# A nanobody against an acyl carrier protein

A leucine on one of the target's helices lies where the nanobody's CDR1 and CDR3 loops meet. The target is an acyl carrier protein from Actinomycetes. All structures and binding effects here are computed and would need experiments to confirm them.

Target sequence: MTSPHTVEHTVLTVLSQILATTADDLRANPVLANYEWDSYSSLEALAQLESDLGIRFDLRAFNAASTVDDVIALAA

Starting nanobody: EVQLVESGGGLVQAGGSLGLSCSASGLISPTVIYGWYRQAPGKQREFVARILGSGRIEYADTVKGRFTISRDNAKNTVYLQMNSLKPEDTAVYYCSSLTRDFEEYWGQGTLVTVSS

The two are predicted to dock like this:
Amino acid sequence: MTSPHTVEHTVLTVLSQILATTADDLRANPVLANYEWDSYSSLEALAQLESDLGIRFDLRAFNAASTVDDVIALAA
Amino acid sequence: EVQLVESGGGLVQAGGSLGLSCSASGLISPTVIYGWYRQAPGKQREFVARILGSGRIEYADTVKGRFTISRDNAKNTVYLQMNSLKPEDTAVYYCSSLTRDFEEYWGQGTLVTVSS
């Protein structure tokens, strides 16, 4: 079972890699639109998170995510 | 109208090889993620492989080392090379396209039967 700690850590790790930033920066500035968050980067993140967490996202809900917290909530 | 058409399915003996292809037509926006899935009789559809626009490739553990996914963006085509086939690989194989617009398209499926 994936714990809330593990989900948050995984999301921050994946997003920091894809957006070329740090987990600390994402915590401080969680609005995804402030980064290079486009359809390519968001779909890359979706695929990597699905693989790492063993889940499948609702595509419409994922596309609607605007913050790091939104992504964490979808992954829980 | 978007259409994904799989081809290359058929009957093959265990230990054999088979190559699948899937051509996408009518796409309004580019495919970011191509995928292959399969469904054996009486079972749920399962993930087999996918290839991202970045070139990142993911395989299900059950096919790792035996199957190879590749894509040709100029032809809007994704391929699945299947080697060392086993009877448990018998299934209808579906390709999928997830486009930049977050639209997901599926093919009609091609049957692969692996006999012992």

Residues are numbered sequentially along each chain, without an antibody numbering scheme. Each candidate makes one replacement in the parent, the best design so far.

## Around the target's Leu43 and Leu59

Problem: Would changing the binder's leucine 98 to lysine disrupt binding?

Solution: Yes, predicted binding suffers. Leu98, in CDR3, rests against the target's Leu43 and Leu59, whereas the lysine candidate cannot be placed reliably on the target. A charge is probably costly between these oily side chains.

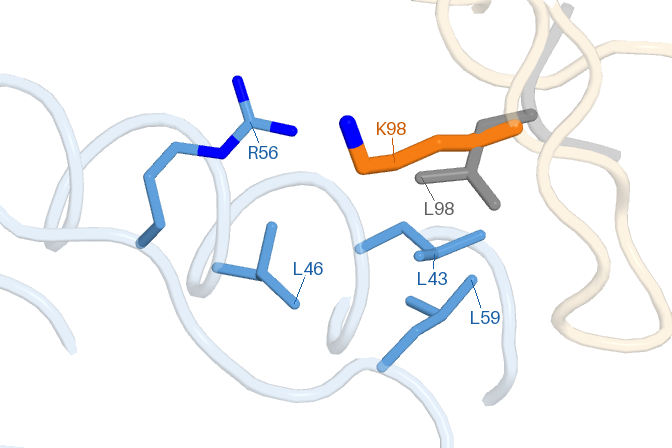
Leucine 98 to lysine near target Leu43 and Leu59, with the old side chain gray, the new one orange and target residues blue. In every panel, a dashed line is a polar contact in that particular model; a bond that most other predictions lack is treated as absent in the text.

Problem: Is isoleucine 33 to leucine, in the binder's CDR1, favourable or unfavourable?

Solution: Unfavourable, as modelled. Ile33 lies against the target's Leu43, but with leucine no dependable binding arrangement emerges. The two are equally large and similarly hydrophobic, so the position of the branch may matter.

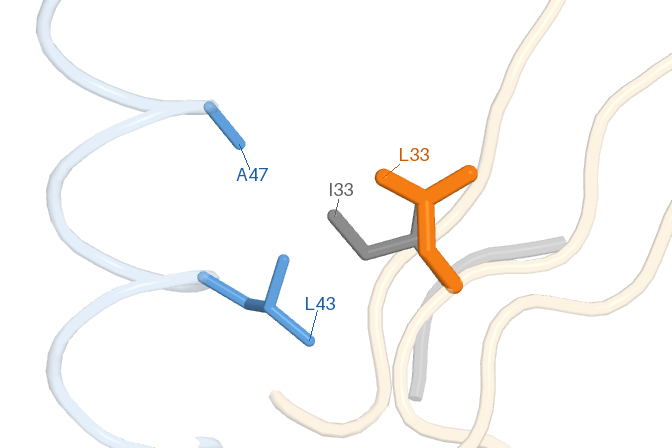
Isoleucine 33 to leucine near target Leu43 and Ala47.

Problem: True or false: with leucine 98 to isoleucine, the binder holds the target less tightly than the parent does.

Solution: False; it is predicted to bind more tightly, and becomes the parent. Both residues touch the target's Leu43 and Leu59, so the contacts do not explain the gain. Branching nearer the backbone might fit better.

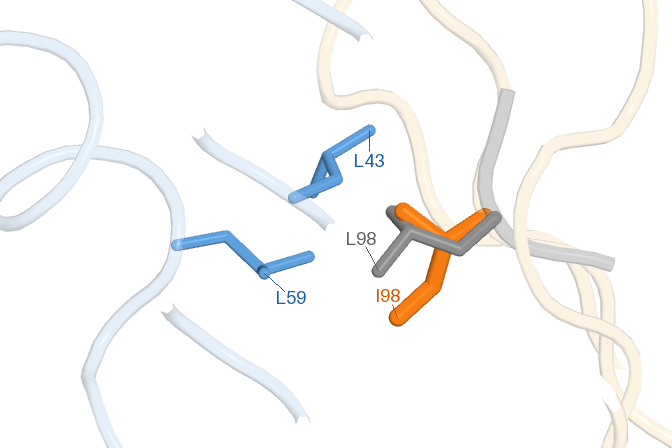
Leucine 98 to isoleucine beside target Leu43 and Leu59.

Problem: Does glutamate 104 to valine, in the binder's CDR3, impair binding?

Solution: Yes, computed binding is impaired. In this parent, Glu104 forms a salt bridge with the target's Arg56 and leans on its Leu59. Valine cannot pair with a charge and only grazes Leu59, which likely accounts for the decline.

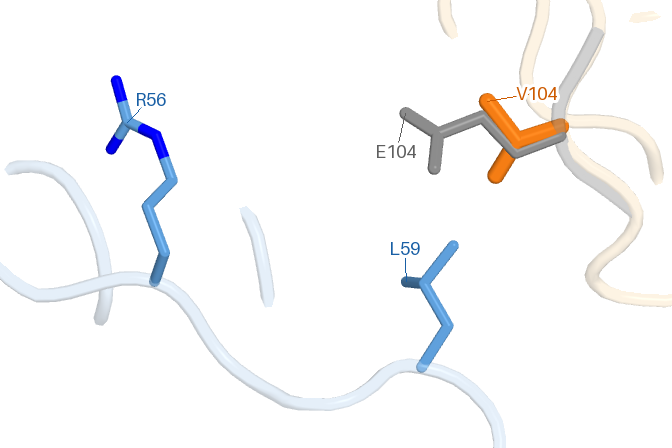
Glutamate 104 to valine near target Arg56 and Leu59.

Problem: Does changing the binder's isoleucine 98 to methionine leave binding unchanged?

Solution: No, predicted binding falls sharply. Isoleucine's packing on the target's Leu43 and Leu59 gives way to an uncertain placement of the binder. Methionine is hydrophobic but unbranched and flexible, suggesting that oiliness alone is insufficient.

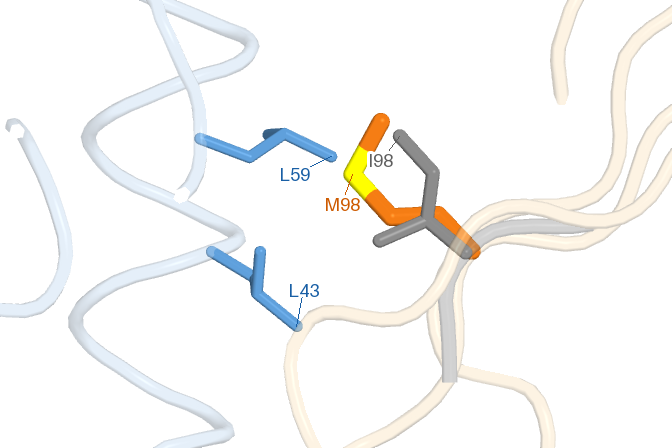
Isoleucine 98 to methionine near target Leu43 and Leu59.

Problem: Would changing the binder's isoleucine 33 to tyrosine disrupt binding?

Solution: Yes, severely in the prediction. Tyrosine gives up the contact with the target's Leu43 and finds no lasting substitute. Its ring may be too bulky for the space isoleucine fills.

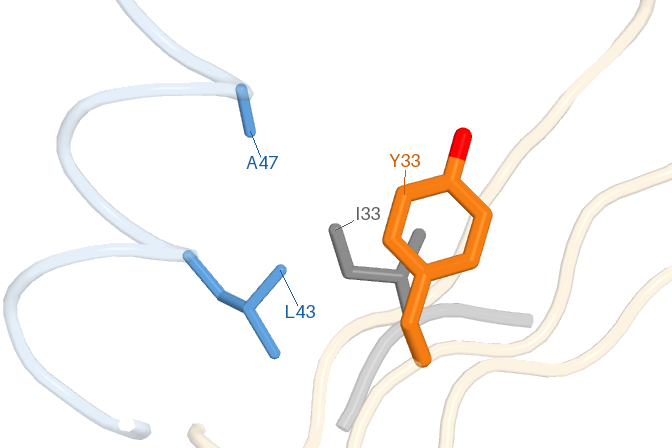
Isoleucine 33 to tyrosine near target Leu43 and Ala47.

## CDR2 and CDR3 along the target's helices

Problem: Is arginine 50 to lysine, in the binder's CDR2, favourable or unfavourable?

Solution: It is predicted to be unfavourable. Lysine keeps the salt bridge to the target's Glu50 and the hydrogen bond to its Ala47 backbone, and avoids arginine's close approach to the target's positive Arg56. However, it no longer packs against Ala47, so arginine's broad, flat tip may offer something beyond charge.

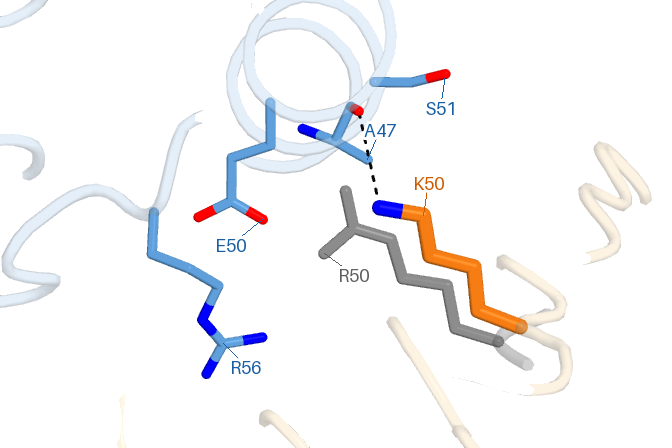
Arginine 50 to lysine near target Ala47, Glu50 and Arg56.

Problem: True or false: changing the binder's phenylalanine 102 to leucine gives looser binding than the parent's.

Solution: True, much looser by the calculation. Phe102, in CDR3, covers the target's Ser39, Leu43 and Asn63. Leucine keeps the last two, reaches Leu59 and makes a backbone hydrogen bond to Arg60, but leaves Ser39. The binder's Glu104 also comes off Leu59. The new contacts apparently cannot make up for the ring.

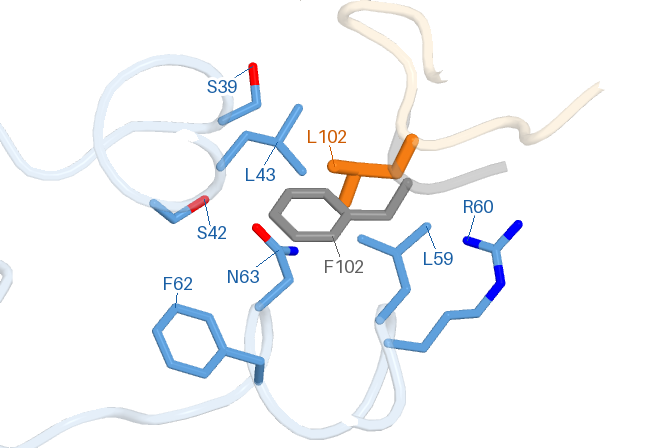
Phenylalanine 102 to leucine among target Ser39, Leu43, Leu59, Arg60 and Asn63.

Problem: Does serine 54 to aspartate, in the binder's CDR2, impair binding?

Solution: Yes, modelled binding weakens. Serine hydrogen-bonds to the target's Glu44. Aspartate loses that bond and sets one negative charge beside another, which probably causes repulsion.

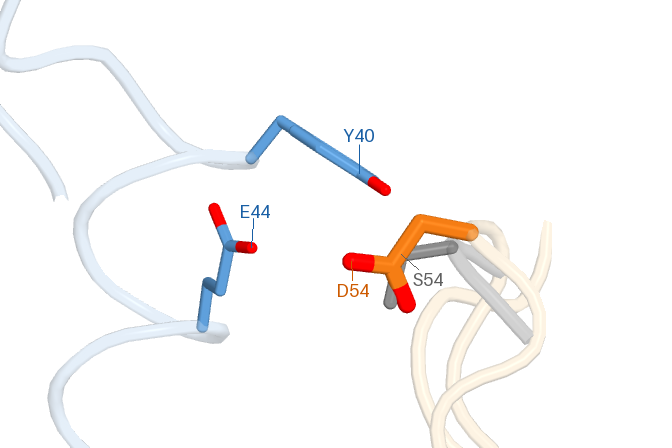
Serine 54 to aspartate near target Tyr40 and Glu44.

Problem: Does changing the binder's phenylalanine 102 to glutamine leave binding unchanged?

Solution: No, expected binding drops steeply. The ring's packing on the target's Ser39, Leu43 and Asn63 is removed, and the candidate has no trustworthy bound structure. A flexible polar amide seems a poor substitute for a broad nonpolar face.

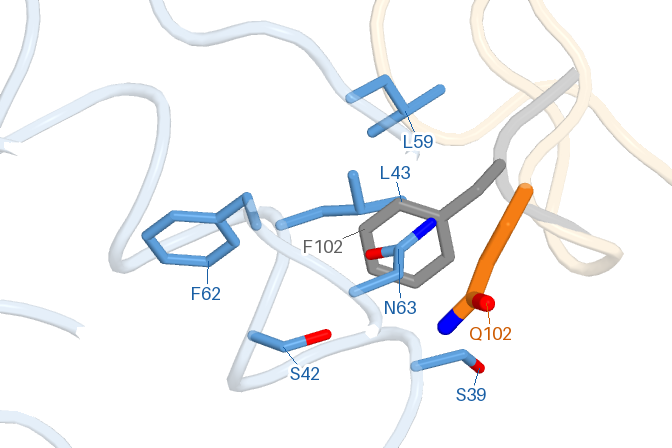
Phenylalanine 102 to glutamine near target Ser39, Leu43 and Asn63.

Problem: Would leucine 52 to arginine, in the binder's CDR2, disrupt binding?

Solution: Yes, the predicted disruption is large. Leu52 sits against the target's Glu44 and Ala47; with arginine, the binder's position is unresolved. Despite the nearby acid, this spot may suit a compact nonpolar group better than a long charged one.

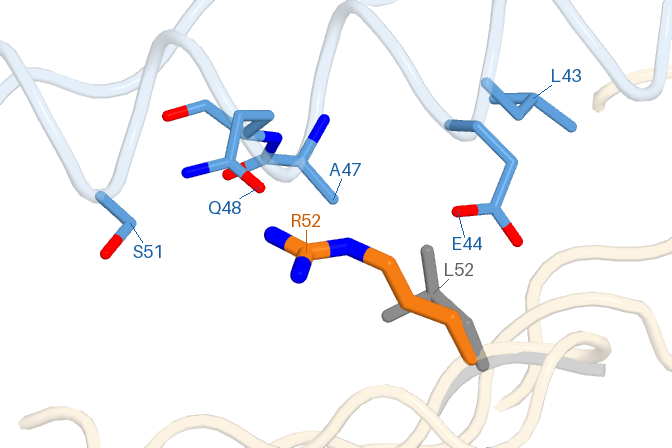
Leucine 52 to arginine, laid onto the parent's pose, near target Glu44, Ala47 and Gln48.

## The target's surface from Ser39 to Leu59

Problem: With Ile98 now in the binder, is isoleucine 33 to leucine favourable or unfavourable?

Solution: Unfavourable again, in the model. Leucine loses the target's Leu43 and holds no consistent contact, while the binder's Glu104 slips off the target's Leu59. Isoleucine's particular shape appears to matter in both parents.

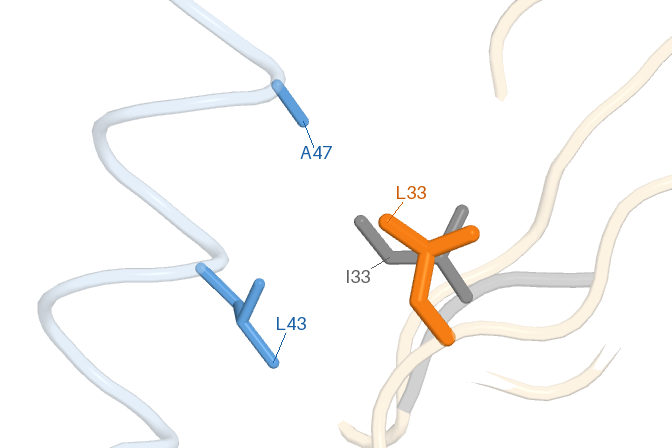
Isoleucine 33 to leucine beside target Leu43 and Ala47.

Problem: True or false: arginine 100 to serine, in the binder's CDR3, makes binding less tight.

Solution: False; computed binding tightens, and this candidate becomes the parent. Arginine's packing on the target's Tyr40 is exchanged for a backbone hydrogen bond to its Ser39. A small side chain may let the loop settle more comfortably, and arginine has no salt bridge to lose here.

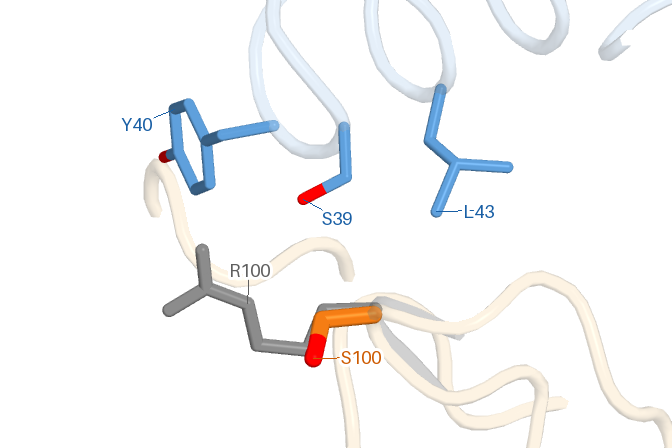
Arginine 100 to serine near target Ser39, Tyr40 and Leu43.

Problem: Does changing the binder's arginine 50 to methionine impair binding?

Solution: Yes, predicted binding declines. Methionine still packs on the target's Ala47 but loses both the hydrogen bond to its backbone and the salt bridge to Glu50. The binder's Arg56 newly leans on the target's Gln48. Together with the lysine result, this suggests that position 50 benefits from both charge and arginine's shape.

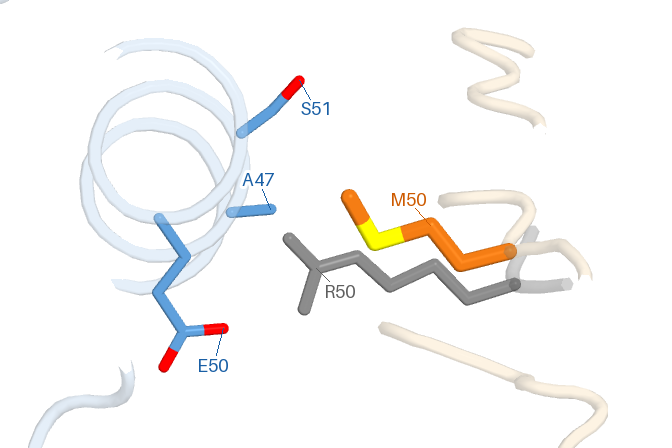
Arginine 50 to methionine near target Ala47, Glu50 and Ser51.

Problem: Does changing the binder's isoleucine 98 to tyrosine leave binding unchanged?

Solution: No, modelled binding goes down greatly. Tyrosine keeps the target's Leu59 and hydrogen-bonds to its Arg56, but abandons Leu43. The binder's own Arg56 gains packing on the target's Gln48. These additions seem worth less than a compact fit against both leucines.

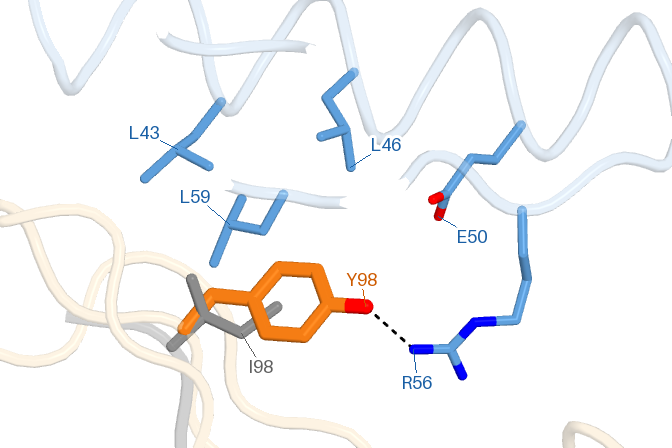
Isoleucine 98 to tyrosine among target Leu43, Arg56 and Leu59.

Problem: With Ser100 now in the binder, would leucine 52 to arginine disrupt binding?

Solution: Yes, binding is expected to weaken. Arginine keeps leucine's packing on the target's Glu44 and Ala47, adds a salt bridge to Glu44, and both touches and hydrogen-bonds to Gln48. However, the binder's Arg56 loses its salt bridge to Glu44, and Ser100 its bond to the target's Ser39. The newcomer may simply displace existing interactions.

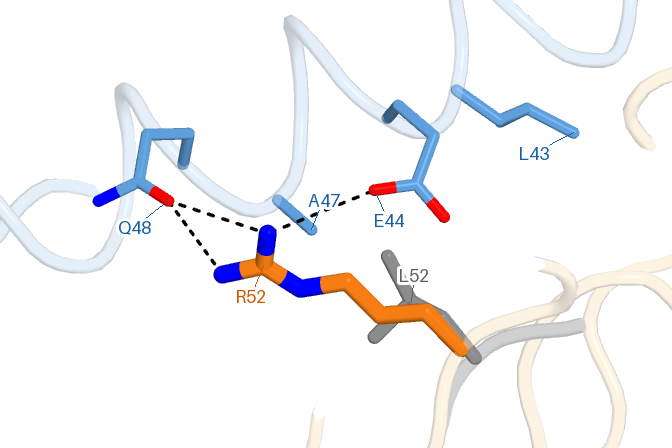
Leucine 52 to arginine beside target Glu44, Ala47 and Gln48.

Problem: Is glutamate 58 to leucine, in the binder's CDR2, favourable or unfavourable?

Solution: Favourable, as predicted, and this becomes the parent. Glutamate only brushes the target's Ala47, Gln48 and Ser51, whereas leucine packs against Ala47. Three binder residues give up polar links to the target: Arg50 to the Ala47 backbone, Arg56 to Glu44, and Ser100 to Ser39. Nonpolar packing and the removal of an acid from an acidic helix plausibly outweigh them.

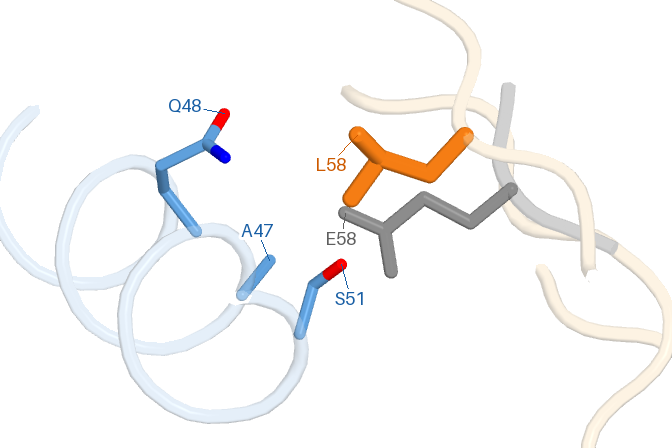
Glutamate 58 to leucine near target Ala47, Gln48 and Ser51.

Problem: True or false: changing the binder's glutamate 104 to proline loosens binding relative to the parent.

Solution: True, and by a wide computed margin. Proline touches the target's Leu59 but, like valine, forfeits the salt bridge to its Arg56. Proline's ring may also constrain the CDR3 backbone awkwardly.

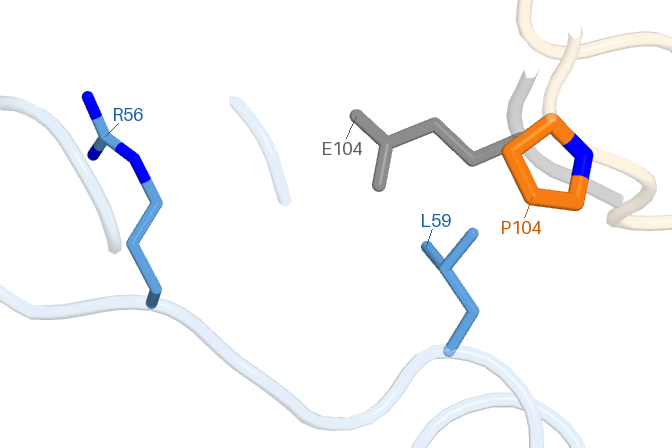
Glutamate 104 to proline near target Arg56 and Leu59.

Problem: With Ser100 and Leu58 in the binder, does phenylalanine 102 to leucine impair binding?

Solution: Yes, the prediction shows impairment. Leucine keeps the target's Leu43 and Asn63 and reaches Arg60, but again leaves Ser39. The binder's Gly53 and Ser54 gain backbone hydrogen bonds to the target's Glu44, apparently too little to offset losing the ring's coverage.

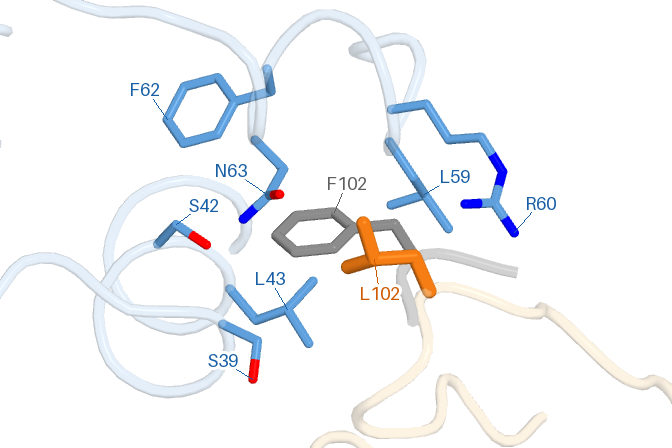
Phenylalanine 102 to leucine near target Ser39, Leu43, Arg60 and Asn63.

## The whole interface

The best design carries three replacements: leucine 98 to isoleucine, arginine 100 to serine and glutamate 58 to leucine. Its interface is modelled with confidence, and it is predicted to bind far better than the starting nanobody.

Final sequence: EVQLVESGGGLVQAGGSLGLSCSASGLISPTVIYGWYRQAPGKQREFVARILGSGRILYADTVKGRFTISRDNAKNTVYLQMNSLKPEDTAVYYCSSITSDFEEYWGQGTLVTVSS

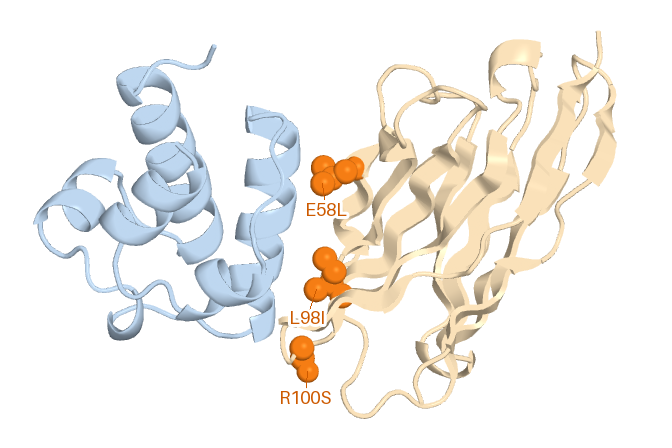
The final complex, with the target pale blue, the binder pale orange and the side chains that differ from the start as orange spheres.

The predictions favour closely fitted nonpolar side chains around the target's Leu43 and Leu59: isoleucine at binder positions 33 and 98, and phenylalanine at 102. They also favour leucines at 52 and 58 against the target's Ala47, and a small serine over arginine at 100.

Around this core, the preferred polar residues complement the target. The binder's Arg50 pairs with the target's Glu50, Glu104 with the target's Arg56, and Ser54 with the target's Glu44. Other contacts are present but untested by replacement: binder Val32 on target Tyr40 and Leu43, binder Tyr37 with target Arg56, binder Arg56 with target Gln48, and binder Glu103 with target Arg60.

The predictions argue against charged, polar or bulkier side chains in the core, an acid beside the target's Glu44, and giving up the salt bridges at binder positions 50 and 104. Similar residues are not interchangeable here, and extra contacts do not by themselves improve predicted binding.